A nanobody against a DUF995 domain-containing protein

Let's begin with a methionine. It sits in a loop of our target, a DUF995 domain-containing protein from unclassified Hydrogenophilales, and offers a flexible, oily side chain just beyond a pair of aspartates. Our binder is a nanobody, and we will follow it as a script makes swaps, each time in the best version so far, which I'll call the working design. The structures and binding outcomes all come from computer prediction, and none has been measured.

Here is the target: MKRLIMFCLLAISGSAWAASPLTTDQVKALIAGNSAAGFADALGKNYTAYYSPDGRLIQLLEGKPRRVGTWKITEDAQFCTKFPSESERCTKVVPAENGEYQRVKDDGMVTNTWKKFTKGNAYKY

Here is the starting nanobody: QVQLVESGGGLVQAGGSLRLSCVVSGSVSGIYQMGWYRQAPGKQRELVAAISNKGSTLYVDSVKGRFTISKDNAKKTVYLQMNSLKPEDTADYFCNLRYLLGRIRSVWGQGTQVTVSS

Folding the sequences together gives this model.
């Protein structure tokens, strides 16, 4: 008797409170094989990037030559990037206003904002 | 509802100092990060310094060693100490609050002008 009542009430969805971060699959669906326009908060610069499905990353920062690095997504949904001569940087991806996403370090610092996504390799250099 | 009130801007000679304050008024929970941004005429708004809810700080390279961000949680206030000011620091300075409510949301102050004369 008691189990039938609990069975009906446990169907309450918590998804209305399911904030960010995005899951591994959600991040992959967002960026793998796609280009992004973004803002690197620490540099104060806009950029574009292409995230190839094989884990390569091409980034063009405003006023800088393009650079090539790698990207991956960990099992705990960290989006990680690595450029030559730099430490690997890992962040969670959190939805923001206006269809944007913010990339947030474990210490709570927002270091990057993805503003717009374009399917495929839209990078011109 | 939630408002940010900046103060401490003004006119200062190069090499001088200013201290900006940003007070959070109203009720907000889930504060994630507070920071200072600036915008010079004809330029995009750029981050100057940020402080996370865990106390971590981030500075853009152009201000490292000259500017210090700090907060007073009891007063709901974030500060920017600006030393060794340069004419290129001339801009409108904006306080920003980021908080989590389903998604990351932003609140901006009205801005305070900093003018550095040579």
């Amino acid at each position: 008797m008691k189990r039938l009542i609990m069975f009906c009430l446990l169907a309450i969805s918590g998804s209305a409170w399911a904030a960010s971060p995005l899951t591994t699959d959600q991040v992959k669906a967002l960026i793998a094989g796609n280009s992004a326009a973004g803002f690197a908060d620490a540099l104060g610069k806009n950029y574009t990037a292409y995230y190839s499905p094989d884990g390569r990353l091409i980034q063009l920062l405003e006023g800088k030559p393009r650079r090539v690095g790698t990207w991956k997504i960990t099992e705990d949904a960290q989006f990680c990037t690595k450029f030559p001569s730099e430490s690997e940087r890992c962040t969670k991806v959190v939805p923001a206003e206006n269809g944007e996403y913010q990339r947030v370090k474990d210490d709570g610092m927002v270091t990057n904002t993805w503003k717009k996504f374009t399917k495929g390799n839209a990078y011109k250099y | 509802q939630v408002q940010l009130v900046e103060s401490g801007g003004g006119l200062v000679q190069a090499g001088g100092s200013l201290r900006l304050s940003c007070v959070v008024s109203g009720s907000v929970s889930g504060i994630y990060q507070m920071g200072w941004y600036r915008q010079a005429p004809g330029k995009q708004r750029e981050l100057v310094a940020a402080i996370s809810n865990k106390g971590s700080t981030l500075y853009v390279d152009s201000v490292k060693g000259r500017f210090t961000i700090s907060k007073d949680n009891a007063k709901k206030t974030v500060y920017l100490q600006m030393n060794s000011l340069k004419p290129e620091d001339t801009a409108d300075y904006f306080c920003n609050l980021r908080y989590l409510l389903g998604r990351i949301r932003s609140v901006w102050g009205q801005g305070t002008q900093v003018t550095v004369s040579s």

Numbering runs sequentially along each chain, without an antibody scheme. Our methionine is the target's M109, in the loop from D106 to V110. At the start, the binder's CDR2 lies along this loop, and CDR1 touches V110. CDR3 meets the target's strand from V94 to E97 and nearby Q102, while the framework reaches the target's D41, A42 and N46. Swaps always refer to the binder.

We start in CDR3 with G102K, and the binder ends up with weaker predicted binding. The glycine only grazes the target's A19, and the lysine only grazes W17, A18 and A19. Those contacts explain little, though the loop may need the backbone freedom of glycine. We leave this swap behind.

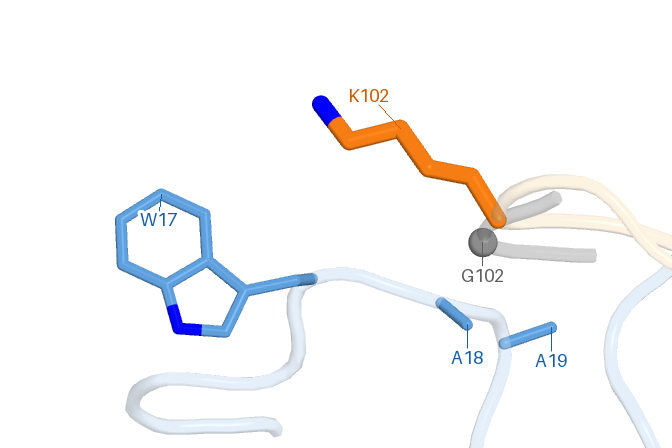
G102K is shown near the target's W17, A18 and A19, with the old side chain gray, the new one orange and target residues blue. These views use one predicted model apiece and draw its polar contacts as dashes; a bond that most other predictions lack is treated as absent in the text.

Next come L58Y in CDR2 and R103S in CDR3. This mutant is predicted to bind far less strongly than the working design. The leucine rests against the target's A42 and M109, and the arginine against P95 and A96, but the mutant has no reliable placement from which to read new contacts. The pair alone cannot tell us which swap matters, and we keep neither.

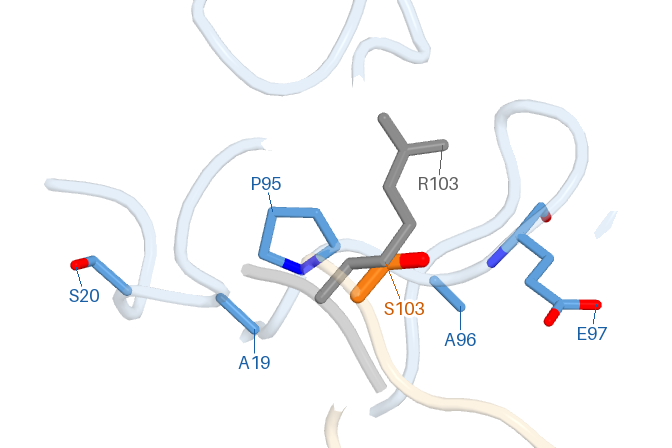
R103S is shown with the target's A19, S20, P95, A96 and E97.

For the binder carrying L58Y alone, the modelled association is disfavored relative to the working design. Tyrosine still touches the target's A42 and adds a hydrogen bond to its backbone, but loses M109. The binder's Q44 and L47 also let go of the target's N46 and D41. Perhaps the ring fits this nonpolar spot less well, so leucine stays. The loss is smaller than with the pair, suggesting that R103S contributed there.

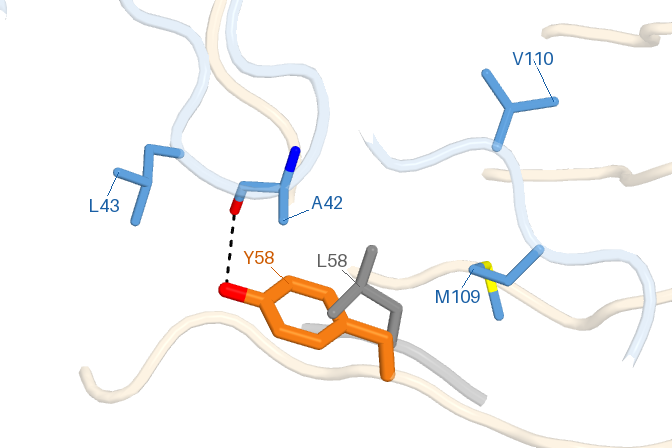
L58Y is shown with the target's A42, L43, M109 and V110.

As for R103F with I104F, both in CDR3, the binder is expected to bind worse. F103 keeps the target's P95 but loses A96. F104 retains V94 and Q102 and adds A96, while its backbone hydrogen bond moves from P95 to E97. The binder's R98 also loses its bond to Q102. Two rings may disturb how the loop lines up with the strand, though we cannot separate their effects. Both are dropped.

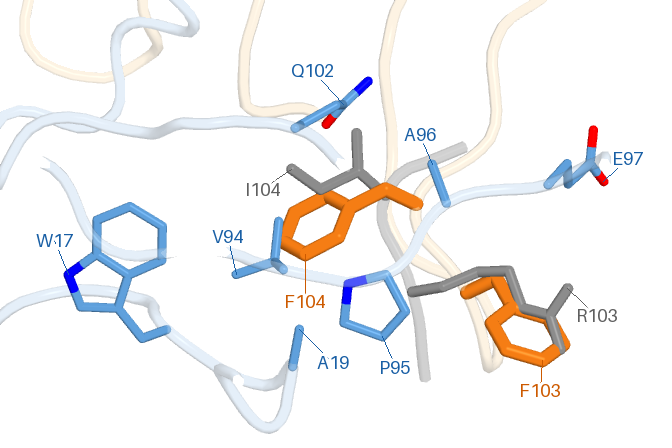
R103F and I104F are shown with target residues including V94, P95, A96, E97 and Q102.

Over in CDR1, it seems from the prediction that Y32K binds about as strongly as the working design. Tyrosine lies against the target's V104 and V110, whereas lysine meets G108. The binder's S52 gains contact with D107, and R98 loses its bond to Q102. Apparently the ring is dispensable, but with no gain we retain it.

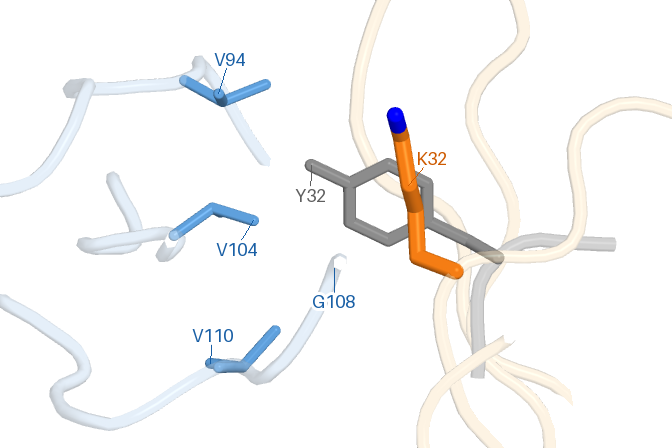
Y32K is shown with the target's V94, V104, G108 and V110.

For the binder carrying R98K in CDR3, the predicted association is favored over the working design. Arginine forms a salt bridge with the target's D41, hydrogen-bonds to Q102 and touches V110. Lysine keeps the positive charge but merely brushes Q102 and V110, and the framework contacts with N46 and D41 drop away too. The contacts do not explain this gain. We carry K98 forward.

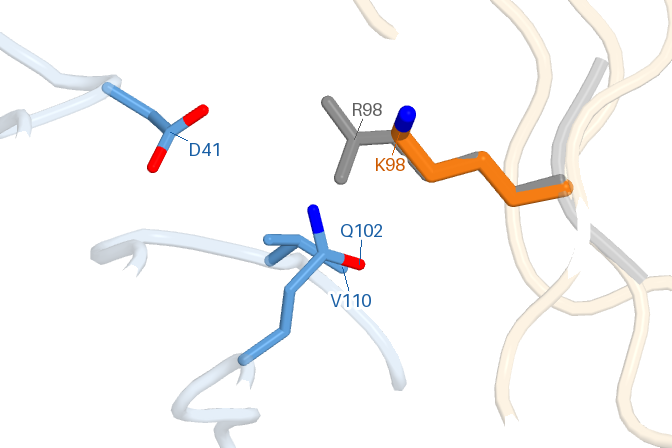
R98K is shown with the target's D41, Q102 and V110.

Now take Q33N in CDR1 with R103I in CDR3, and the binder ends up binding better in the prediction. Glutamine's hydrogen bond to the backbone of the target's V110 gives way to asparagine's contact with M109. Isoleucine gives up arginine's bond to the A96 backbone but covers P95, A96 and E97. A compact hydrophobic side chain plausibly suits that proline and alanine, although either swap could be responsible. Both join the working design.

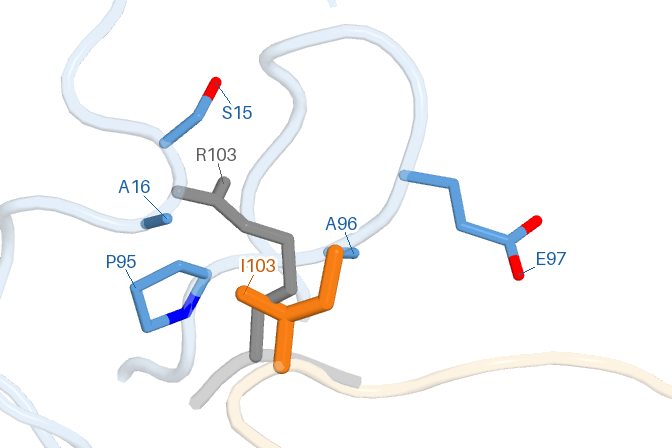
R103I is shown with the target's S15, A16, P95, A96 and E97.

In CDR2, the mutant with K54E and S56E appears to bind far less strongly than the working design, going by the prediction. Beforehand, K54 hydrogen-bonds to the backbone of the target's D106 and touches D107, while S56 hydrogen-bonds to D107. Afterward, the binder cannot be placed with confidence. Two glutamates facing two aspartates make charge repulsion a likely reason, though neither is tested alone. We discard both.

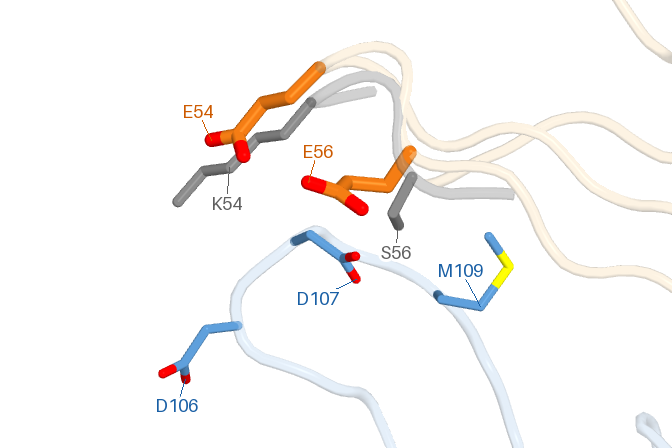
K54E and S56E are shown with the target's D106, D107 and M109.

Back in CDR1, with Y32L the computed association is favored over the working design. Tyrosine's contact with the target's V104 is exchanged for leucine's with G108, and neighboring N33 leaves M109. Lysine also reached G108, without a gain, so that contact cannot be the whole story. Leucine's compact, uncharged shape may help, but the background has changed since that comparison. We keep L32.

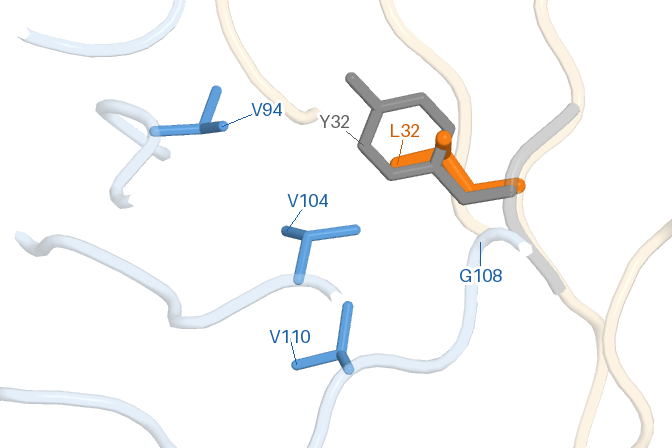
Y32L is shown with the target's V94, V104, G108 and V110.

As for I51W in CDR2, the binder is predicted to bind better. Both isoleucine and tryptophan make only glancing contact with the target's M109. The differences lie elsewhere: the framework's Q44 and E46 now meet the target's F39, Q44 hydrogen-bonds to K115, and K98 leaves V110. I would infer an indirect effect on how the nanobody sits. W51 goes forward.

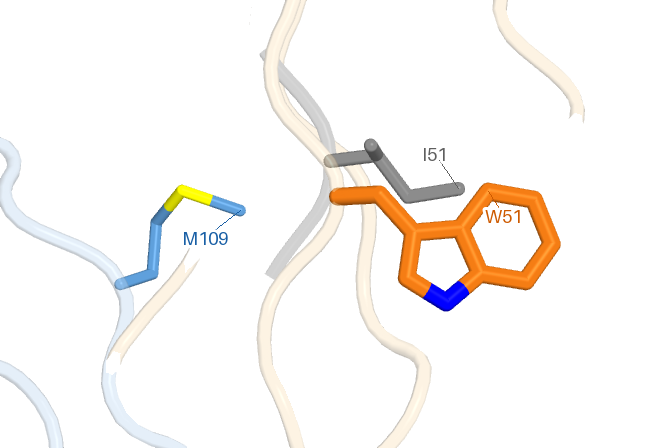
I51W is shown with the target's M109.

Next door, the A50Y mutant is modelled as binding far less strongly than the working design. Alanine sits against the target's M109. Tyrosine keeps that contact and adds a hydrogen bond to the V110 backbone, but the whole binder shifts. Its Y37 picks up the target's F39 and D41, while L32 loses G108 and Q44 loses F39 and N46. There is probably too little room for a ring here, so alanine remains.

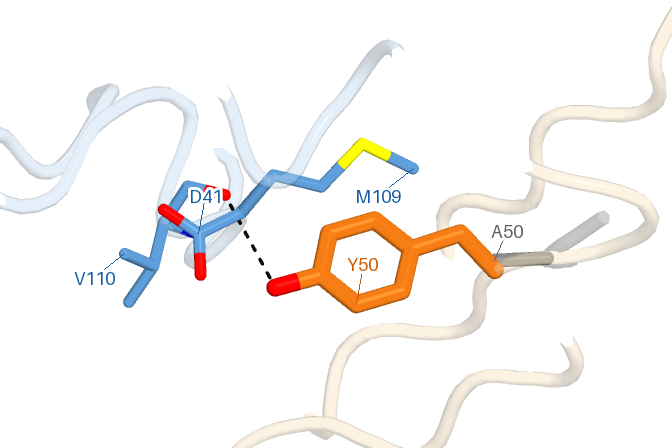
A50Y is shown with the target's D41, M109 and V110.

For the binder carrying S106N in CDR3, the predicted association is on par with the working design. Both residues hydrogen-bond to the target's E97 through their backbone. Asparagine adds a side-chain bond to E97, and K98 regains V110. The extra bond may do little more than replace bonds to water, and we stay with serine.

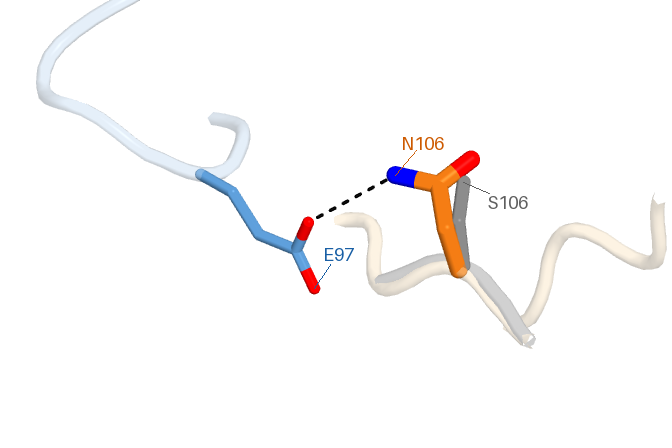
S106N is shown with the target's E97, with the old binder laid onto the new pose.

With S52R in CDR2 and I104F in CDR3, the binder ends up far worse in predicted binding. S52 nestles against the target's D107 and M109, bonding to the D107 backbone. I104 meets V94, A96 and Q102 and pairs its backbone with that of P95. The mutant has no dependable pose. Both swaps add bulk where space may be tight, but neither has been tried alone, and neither is kept.

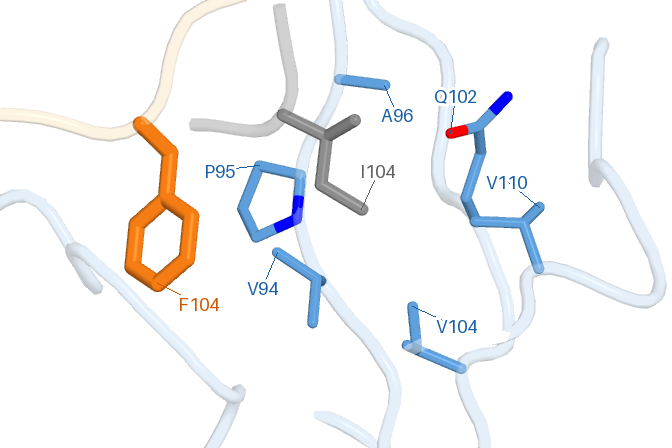
I104F is shown with target residues including V94, P95, A96 and Q102, with the variant laid onto the earlier design's pose.

Returning to CDR2, it seems that L58I binds far less strongly than the working design, again as a prediction. Leucine now touches the target's M109 and T111, whereas isoleucine touches M109 and A42. In the framework, Q44 loses K115, E46 loses F39, and D61 loses its backbone bond with A42. The two side chains are equally large and similarly oily, so, together with the tyrosine result, this points to shape. We hold on to leucine.

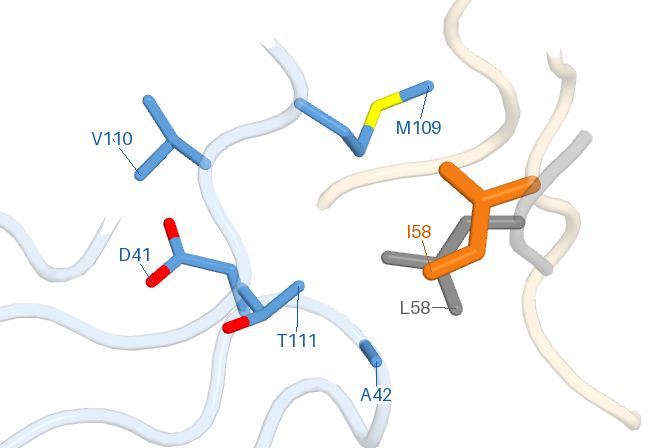
L58I is shown with the target's D41, A42, M109, V110 and T111.

For the binder carrying N33S in CDR1 and S56N in CDR2, the computed association is heavily disfavored relative to the working design. By now N33 hydrogen-bonds to the backbone of the target's G108, which the shorter serine scarcely reaches. N56 preserves the bond to D107 and presses against that residue. Meanwhile L58 loses T111 and D61 loses A42. The missing bond or the added bulk could be the cause, and both swaps are set aside.

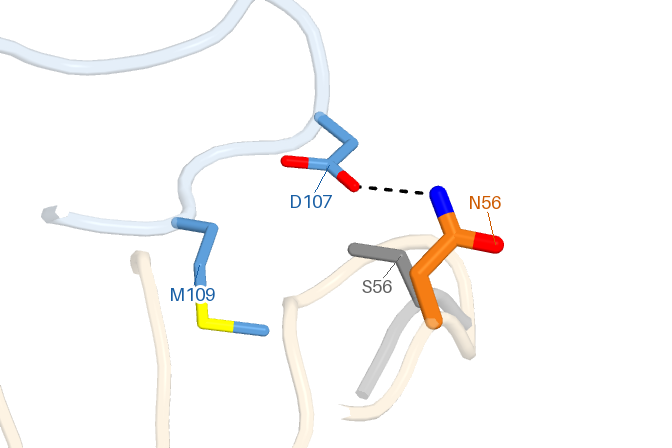
S56N is shown with the target's D107 and M109.

As for S56W in CDR2, the binder is expected to bind far worse. Serine offers a small hydroxyl to the target's D107, and with tryptophan no convincing pose emerges. A large ring probably cannot fit here while supplying that bond. Serine stays, and the results with glutamate and asparagine, each part of a pair, are consistent with that preference.

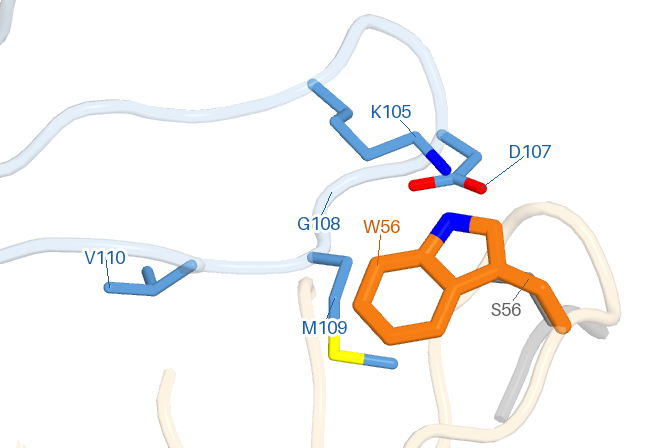
S56W is shown with target residues including D107, G108 and M109, with the variant laid onto the earlier design's pose.

The best design overall therefore carries Y32L, Q33N, I51W, R98K and R103I. It is predicted to bind far better than the starting nanobody, and its interface is modelled with confidence.

Here is its sequence: QVQLVESGGGLVQAGGSLRLSCVVSGSVSGILNMGWYRQAPGKQRELVAAWSNKGSTLYVDSVKGRFTISKDNAKKTVYLQMNSLKPEDTADYFCNLKYLLGIIRSVWGQGTQVTVSS

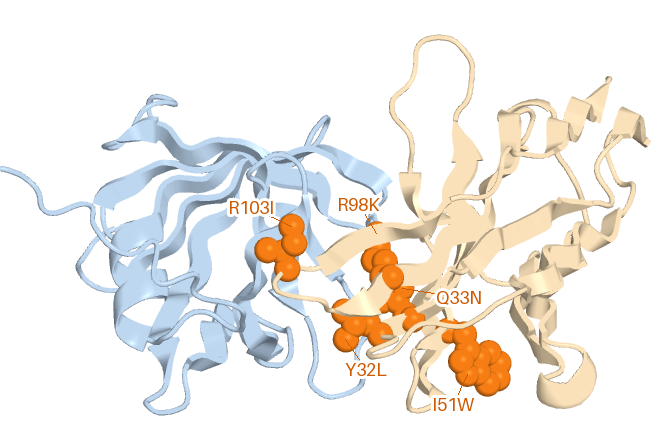
The whole final complex is shown with the target pale blue, the binder pale orange and the side chains that differ from the start as orange spheres.

So what does this target want? Around its D107 and M109, the predictions favor a close fit from CDR2: a small alanine at 50, a small hydrogen-bonding serine at 56, and leucine specifically at 58. S52 and K54 also meet this loop, although they were changed only in pairs. Beside the target's G108, the favored design has leucine at 32 and asparagine at 33.

Along the target's V94 to E97, it has compact hydrophobic isoleucines at 103 and 104, with backbone hydrogen bonds from 104 and 106. The framework's Q44, E46, L47 and D61 complete the interface at the target's F39, D41, A42, N46 and K115. Lysine at 98 and tryptophan at 51 are favored despite making little direct contact.

The predictions argue against large rings at 50, 56 and 58, isoleucine at 58 and lysine at 102. They also disfavor paired glutamates facing the target's aspartates and paired phenylalanines along its strand. Throughout, they favor side chains that fit the available space, and an extra hydrogen bond is no guarantee of a better design.